Changes to a nanobody modeled against replication factor A protein 3

The target is replication factor A protein 3 from Brettanomyces, possibly a single domain of it: MEAIRVNAKYIEQFPNRTVKVIGKLENFDASSKTGVLQSNGVVNLKFPANSPSYTKGKWYEFVATVDGTDSSLKVIEGVDMGDKLNEKAVNKMVDLCHKFPELFYDKSVSA

The starting binder is a nanobody (VHH): QVQLVESGGGLVQAGGSLRLACIASGRTFSDYSMAWFRQAPGKEREFVAAISRLGRFTYYGESVKGRFTISRDNAKNTVYLQMNRLKPEDTAVYFCAAFAGSTSNVGSPYVLFFWGQGTQVTVSS

The two are predicted to dock like this:
Amino acid sequence: MEAIRVNAKYIEQFPNRTVKVIGKLENFDASSKTGVLQSNGVVNLKFPANSPSYTKGKWYEFVATVDGTDSSLKVIEGVDMGDKLNEKAVNKMVDLCHKFPELFYDKSVSA
Amino acid sequence: QVQLVESGGGLVQAGGSLRLACIASGRTFSDYSMAWFRQAPGKEREFVAAISRLGRFTYYGESVKGRFTISRDNAKNTVYLQMNRLKPEDTAVYFCAAFAGSTSNVGSPYVLFFWGQGTQVTVSS
Repeated sequence: MEAIRVNAKYIEQFPNRTVKVIGKLENFDASSKTGVLQSNGVVNLKFPANSPSYTKGKWYEFVATVDGTDSSLKVIEGVDMGDKLNEKAVNKMVDLCHKFPELFYDKSVSA
Repeated sequence: QVQLVESGGGLVQAGGSLRLACIASGRTFSDYSMAWFRQAPGKEREFVAAISRLGRFTYYGESVKGRFTISRDNAKNTVYLQMNRLKPEDTAVYFCAAFAGSTSNVGSPYVLFFWGQGTQVTVSS
């Protein structure tokens, strides 16, 4: 099943689902394996014990499962997205994915 | 941008109840998680309760857990705080706040809040 694109606005709708999120990392705590991502609002991240370190201030895409109790994201993997992302454009893209799911999901699944 | 107006404060005897309301202006009320904070004279602002944008998750400060209930009605752009078994220690100005993010983030220094003006609650012995 293809991961649903979310941000802070949509995450609570998908408890226990695998999601993907783009945002700017505000904090990474290696000792507690937690982080804070800005993605149209605050998103809490939980990293596995064997995760790489991530850099505060960089943009990432994380694939994660949504914790059904508090909507934090249990990170599966993360990819450095560079530093040229437009925050407003990313937020609008996510809104469009939820407004017109048939354009994004059907196309991904059937193609 | 959201503007918030609280109501329902007043004077009440210890053991009594009050229901606070916070009405938001703007078409984007349902995009925000909502919270109540309070501030007693000479003290720092204290977290009271939070509710997620769809109402699925609630979170309470330890001093009010079991006595206060937060709820929201997105059709009326309103968040409520039902306060039961009030104590003199609950005396404070109560502030409504809006933020983007989950309720588990409400204590995070990374959260940006939009604040109401506050409503006074006074609990007498």

Residues are numbered sequentially along each chain, not by an antibody scheme. The site includes the target's K9, E12, Q13 and P15, its strand residues E26, N27, V36, V42 and N44, and its loop from G68 to D70. The binder's CDR1 meets target K9, CDR2 surrounds target E12, and CDR3 lies along target V42 and N44.

All structures are computed, and every verdict on binding is a prediction drawn from a modeled interface, not a measurement. Each design changes the parent sequence, meaning the best so far, and replaces it only if the prediction improves.

With L54→Y in CDR2 and V111→W in CDR3, the design is less likely to bind, by the model. In the parent, binder L54 rests against target E12 and Q13 and hydrogen-bonds to E12 through its backbone, while binder V111 touches target V42. The variant has no reliable placement. Either aromatic ring could crowd its site, but their effects cannot be separated.

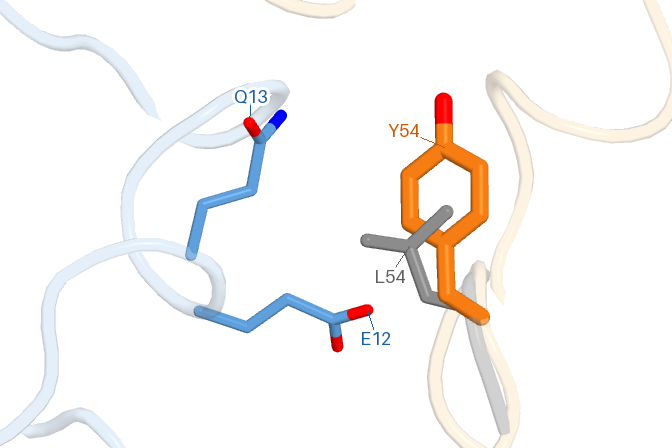
L54→Y is laid onto the parent's pose beside target E12 and Q13, with the old side chain gray, the new one orange and target residues blue. Throughout, dashed lines are the polar contacts of just the one model drawn; the text counts only contacts that most of the models share.

G101→R in CDR3 lowers the predicted chance of binding. The glycine only grazes target A8 and V42, and with arginine the model cannot settle on a complex. A long, charged side chain may not fit where the loop previously carried none.

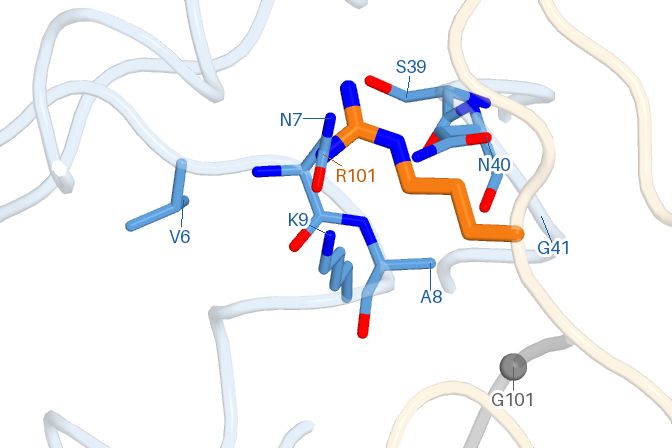
G101→R is overlaid on the parent's pose near target A8, K9, N40 and G41.

Pairing L54→Y with F57→S, both in CDR2, makes binding much less likely in the model. Besides altering the leucine beside target E12 and Q13, it removes a ring that lies against target E12, G68 and T69. No dependable pose emerges. The drop exceeds that of the earlier L54→Y design, suggesting that the ring matters, although serine is not tested alone.

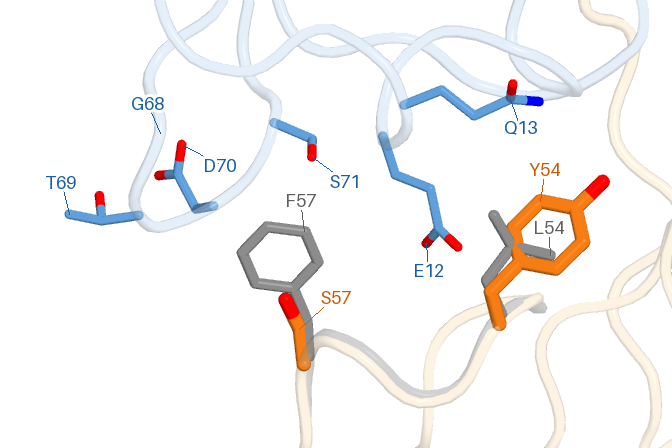
F57→S and L54→Y are overlaid on the parent's pose with target E12, Q13, G68 and T69.

A100→V in CDR3 leaves the modeled likelihood of binding about the same, and the parent stays. The alanine's backbone hydrogen-bonds to the backbone of target V42. Valine gives up that bond and instead leans on target A8, K9 and N40, so the added packing may roughly offset the loss.

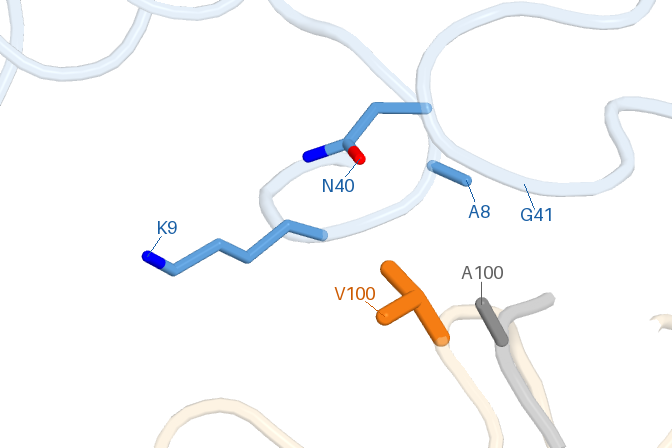
A100→V is shown with target A8, K9, N40 and G41.

The design carrying Y110→H in CDR3 is less likely to bind, according to the model. The tyrosine lies across target E26, N27 and V36, and its backbone hydrogen-bonds to target Q38. With histidine, the binder's position becomes uncertain. A smaller, more polar ring probably covers this patch less well.

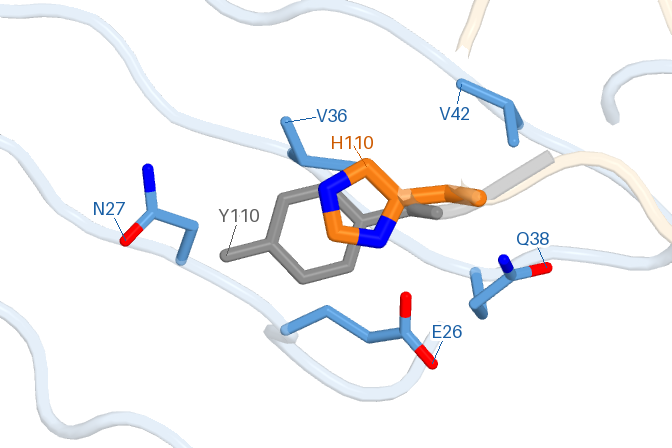
Y110→H is shown with target E26, N27, V36 and Q38.

L54→K alone gives a design that the model finds far less likely to bind. Leucine's contacts with target E12 and Q13 give way to a complex that cannot be placed with confidence. Although lysine could in principle pair with the glutamate, the site appears to prefer a compact, nonpolar side chain, a reading that also fits the tyrosine designs.

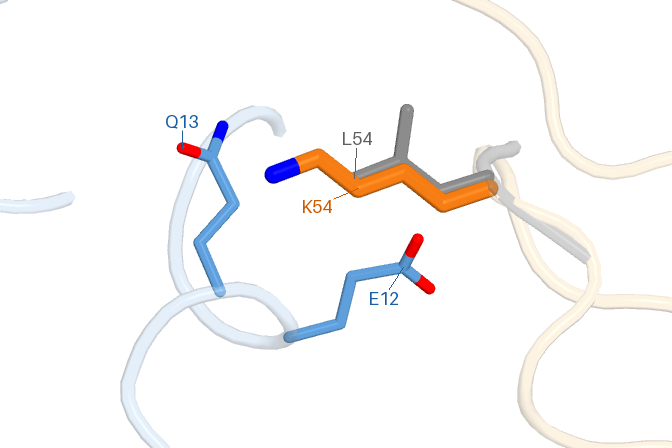
L54→K is overlaid on the parent's pose beside target E12 and Q13.

After R56→G in CDR2, the predicted chance of binding is essentially unchanged, and the change is not kept. The arginine hydrogen-bonds to the backbone of target E12 and touches target P15, whereas glycine makes no lasting contact. These interactions seem to contribute little, so a visible contact need not be an important one.

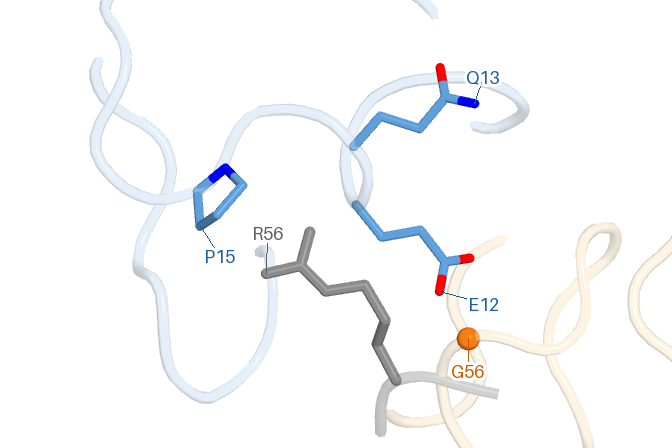
R56→G is shown with target E12, Q13 and P15.

Y110→R sharply reduces the modeled likelihood of binding. The ring that covers target E26, N27 and V36 is gone, and no trustworthy pose remains. Target E26 offers an opposite charge, but a flexible cation is evidently a poor substitute for a broad aromatic surface.

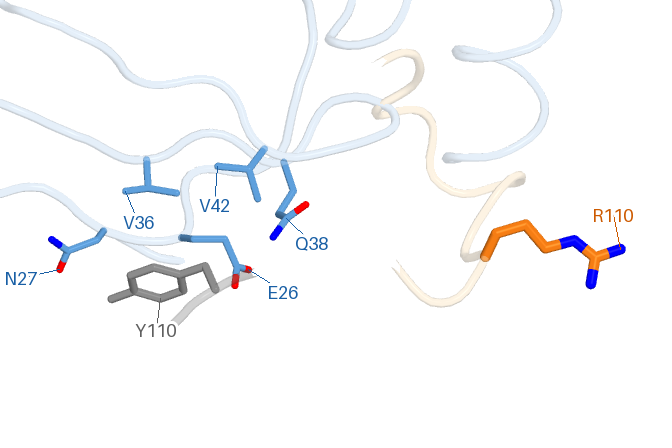
Y110→R is overlaid on the parent's pose with target E26, N27, V36 and Q38.

Together, D31→W in CDR1 and N105→Y in CDR3 make the design less likely to bind, by the model. In the parent, binder D31 forms a salt bridge with target K9, while binder N105 touches target V42 and hydrogen-bonds to target N44. The variant's placement is unreliable. The lost charge pair, the added bulk or both could be responsible.

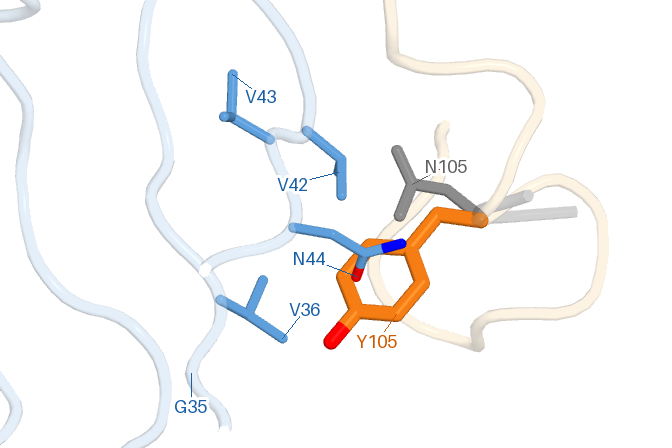
N105→Y is shown with target V36, V42, V43 and N44.

For F57→R combined with G101→F, the model judges binding far less likely. The first change removes the ring from target E12, G68 and T69, and the second puts a ring where glycine just brushes target A8 and V42. The model finds no convincing arrangement. The result agrees with the earlier losses at these positions but isolates neither change.

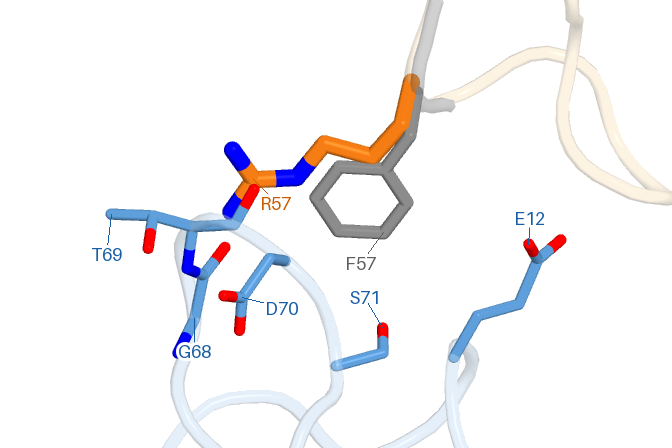
F57→R is overlaid on the parent's pose with target E12, G68, T69 and D70.

With S102→T and G107→L, both in CDR3, the design is more likely to bind, by the model, and becomes the parent sequence. Binder S102 lightly touches target V42, D70 and S71, and the threonine lightly touches A8, I11, D70 and S71. Position 107 has no persistent contact before or after. Elsewhere, binder S104 now packs against target D70, and binder N105 loses its hydrogen bond to target N44. The contacts do not clearly explain the gain. The loop may be held differently, but neither change can be credited alone.

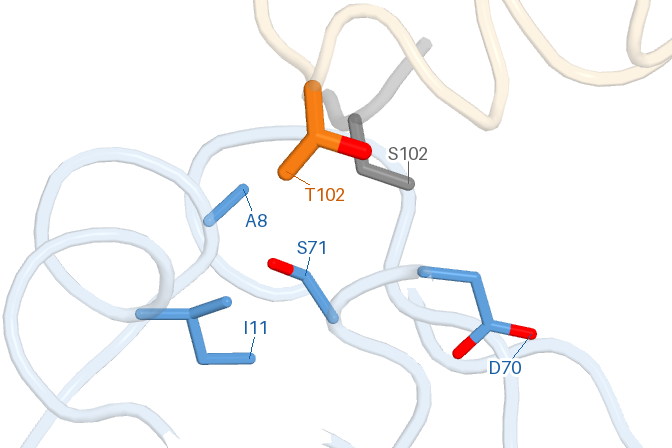
S102→T is shown with target A8, I11, D70 and S71.

On this parent, S104→R in CDR3 makes predicted binding less likely. Serine both touches target D70 and hydrogen-bonds to its backbone. Arginine keeps the touch but loses the bond, and the return of binder N105's bond to target N44 does not compensate. A short hydroxyl side chain seems to suit this spot better than a long cation, despite the nearby acid.

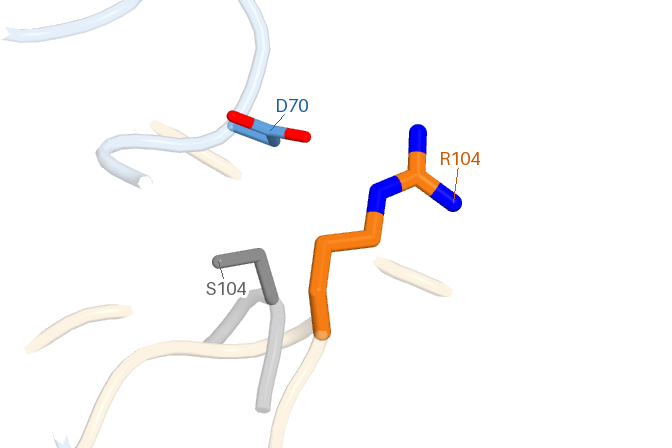
S104→R is shown beside target D70.

Y110→R, applied to the current parent, is again far less likely to bind in the model. The tyrosine's packing on target E26, N27 and V36 and its backbone bond to Q38 give way to an unresolved pose. The changes at binder positions 102 and 107 apparently do not relieve the need for the ring.

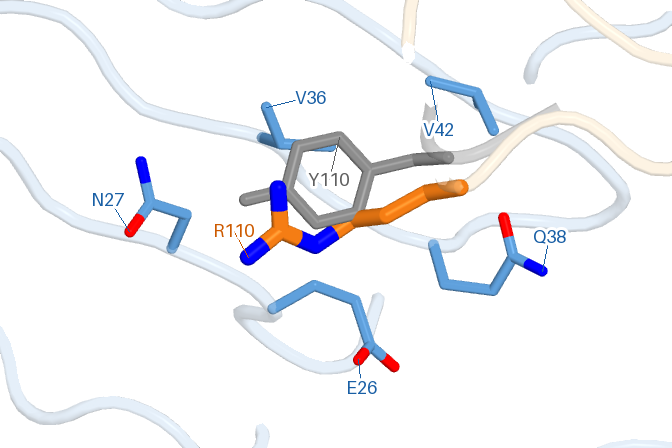
Y110→R is shown with target E26, N27, V36 and Q38.

Y110→M yields a design with a lower modeled chance of binding. Methionine still reaches target V36, but the contacts with target E26 and N27 and the backbone bond to Q38 disappear. Nonpolar character seems enough for the valine, while spanning the whole patch probably takes tyrosine's width.

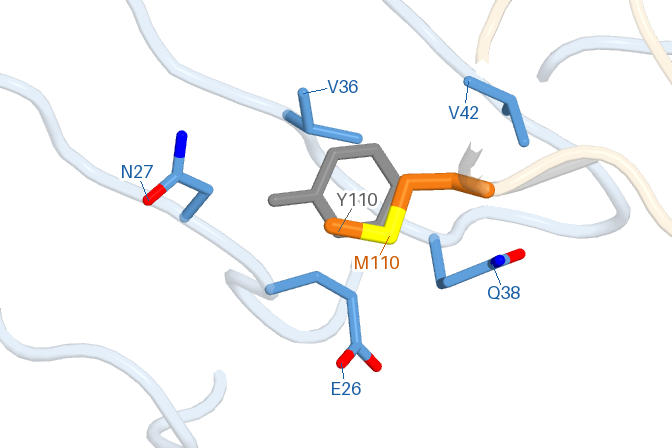
Y110→M is shown with target E26, N27, V36 and Q38.

A100→E raises the predicted likelihood of binding and is carried into the parent sequence. Unlike the earlier valine, glutamate retains the backbone-to-backbone hydrogen bond with target V42. Binder R53 shifts its hydrogen bond from the backbone of target K9 to that of N40, and binder Y110 loses its bond to target Q38. The glutamate side chain gains no clear partner, so the contacts leave the improvement unexplained.

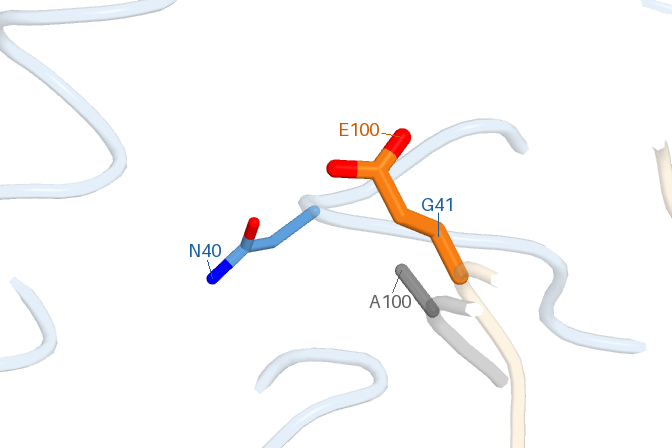
A100→E is shown with target N40 and G41.

The model rates T102→L as much less likely to bind. In the current parent, the threonine sits against target E12, and with leucine the binder has no well-defined position. Since serine and threonine are both accommodated, leucine may be too large for the space, or the hydroxyl may be needed.

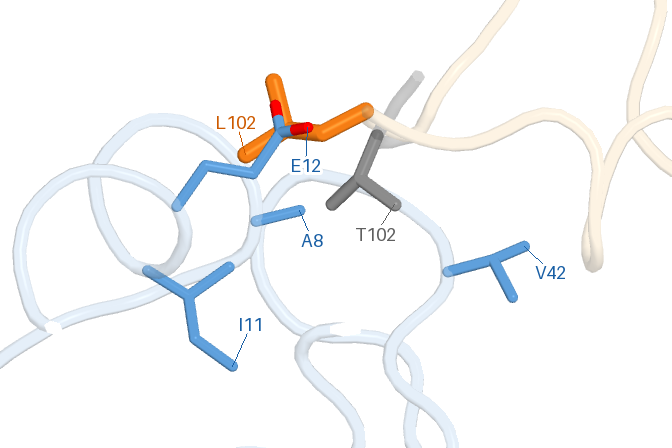
T102→L is overlaid on the parent's pose with target A8, I11, E12 and V42.

With Y110→S, the modeled chance of binding falls steeply. The tyrosine in this parent packs against target E26, N27 and V36 and also hydrogen-bonds to N27. The serine variant cannot be positioned reliably. It keeps a hydroxyl but lacks the reach and surface of the ring, which fits the losses with histidine, arginine and methionine.

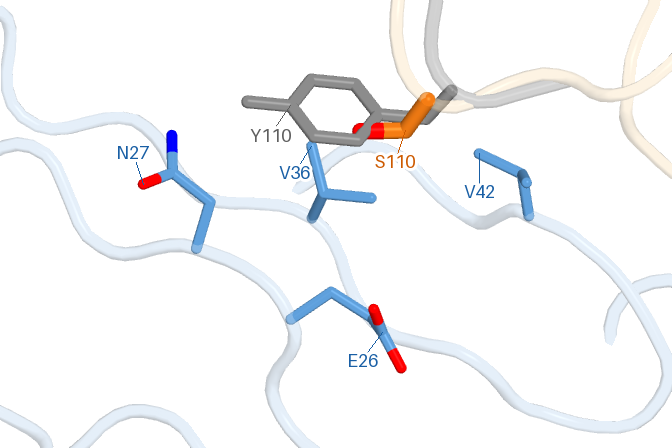
Y110→S is shown with target E26, N27, V36 and V42.

N105→A produces a design that is more likely to bind, by the model, and it replaces the parent. The asparagine touches target V42 and hydrogen-bonds to its backbone, while alanine keeps only the packing. Elsewhere, binder R53 returns from the backbone of target N40 to that of K9, the backbone of binder R56 bonds to target E12, and binder F57 gains contact with target G68. A small methyl group may suit the valine and let CDR2 seat better, consistent with the loss in the design containing N105→Y.

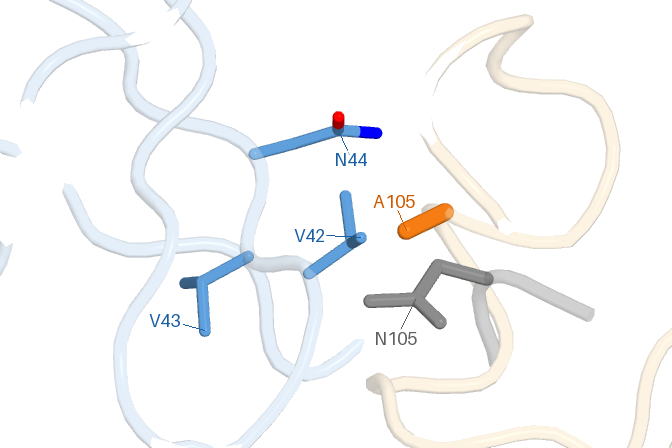
N105→A is shown with target V42, V43 and N44.

The best design overall carries A100→E, S102→T, N105→A and G107→L, all in CDR3. By the model it is far more likely to bind than the starting nanobody, and its interface is predicted with confidence.

Its sequence is: QVQLVESGGGLVQAGGSLRLACIASGRTFSDYSMAWFRQAPGKEREFVAAISRLGRFTYYGESVKGRFTISRDNAKNTVYLQMNRLKPEDTAVYFCAAFEGTTSAVLSPYVLFFWGQGTQVTVSS

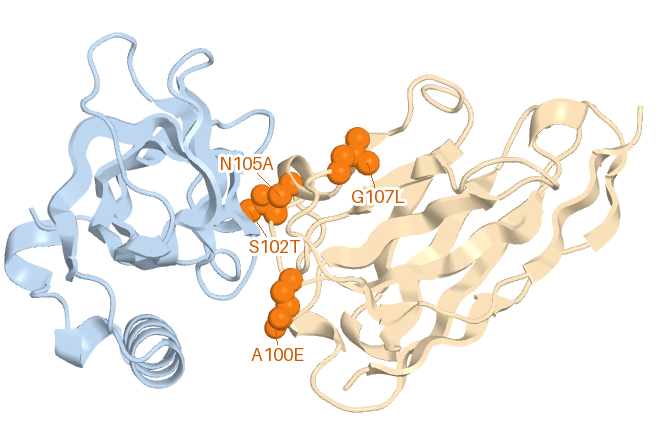
The whole final complex is shown with the target pale blue, the binder pale orange and the side chains that differ from the start as orange spheres.

For this target, the predictions favor a CDR2 that encloses target E12. Binder S52 and the backbones of R53, L54 and R56 hydrogen-bond to it, with a compact leucine at 54 and, probably, an aromatic ring at 57 providing the packing. The side chain at 56 appears dispensable. Binder D31 supplies an acid for target K9, though its value is not tested alone.

In CDR3, the predictions favor backbone pairing with target V42, made by binder E100 and T102, and small side chains nearby: glycine at 101, threonine at 102, serine at 104 against target D70, and alanine at 105. Alanine there and valine at 111 give target V42 nonpolar neighbors. Binder position 110 calls for tyrosine across target E26, N27 and V36, since every replacement tried lowers predicted binding. The changes to avoid are loss of that ring, added bulk at 101, 102 or 104, and long cations at 54, 104 or 110, even where an acidic target residue lies next to them.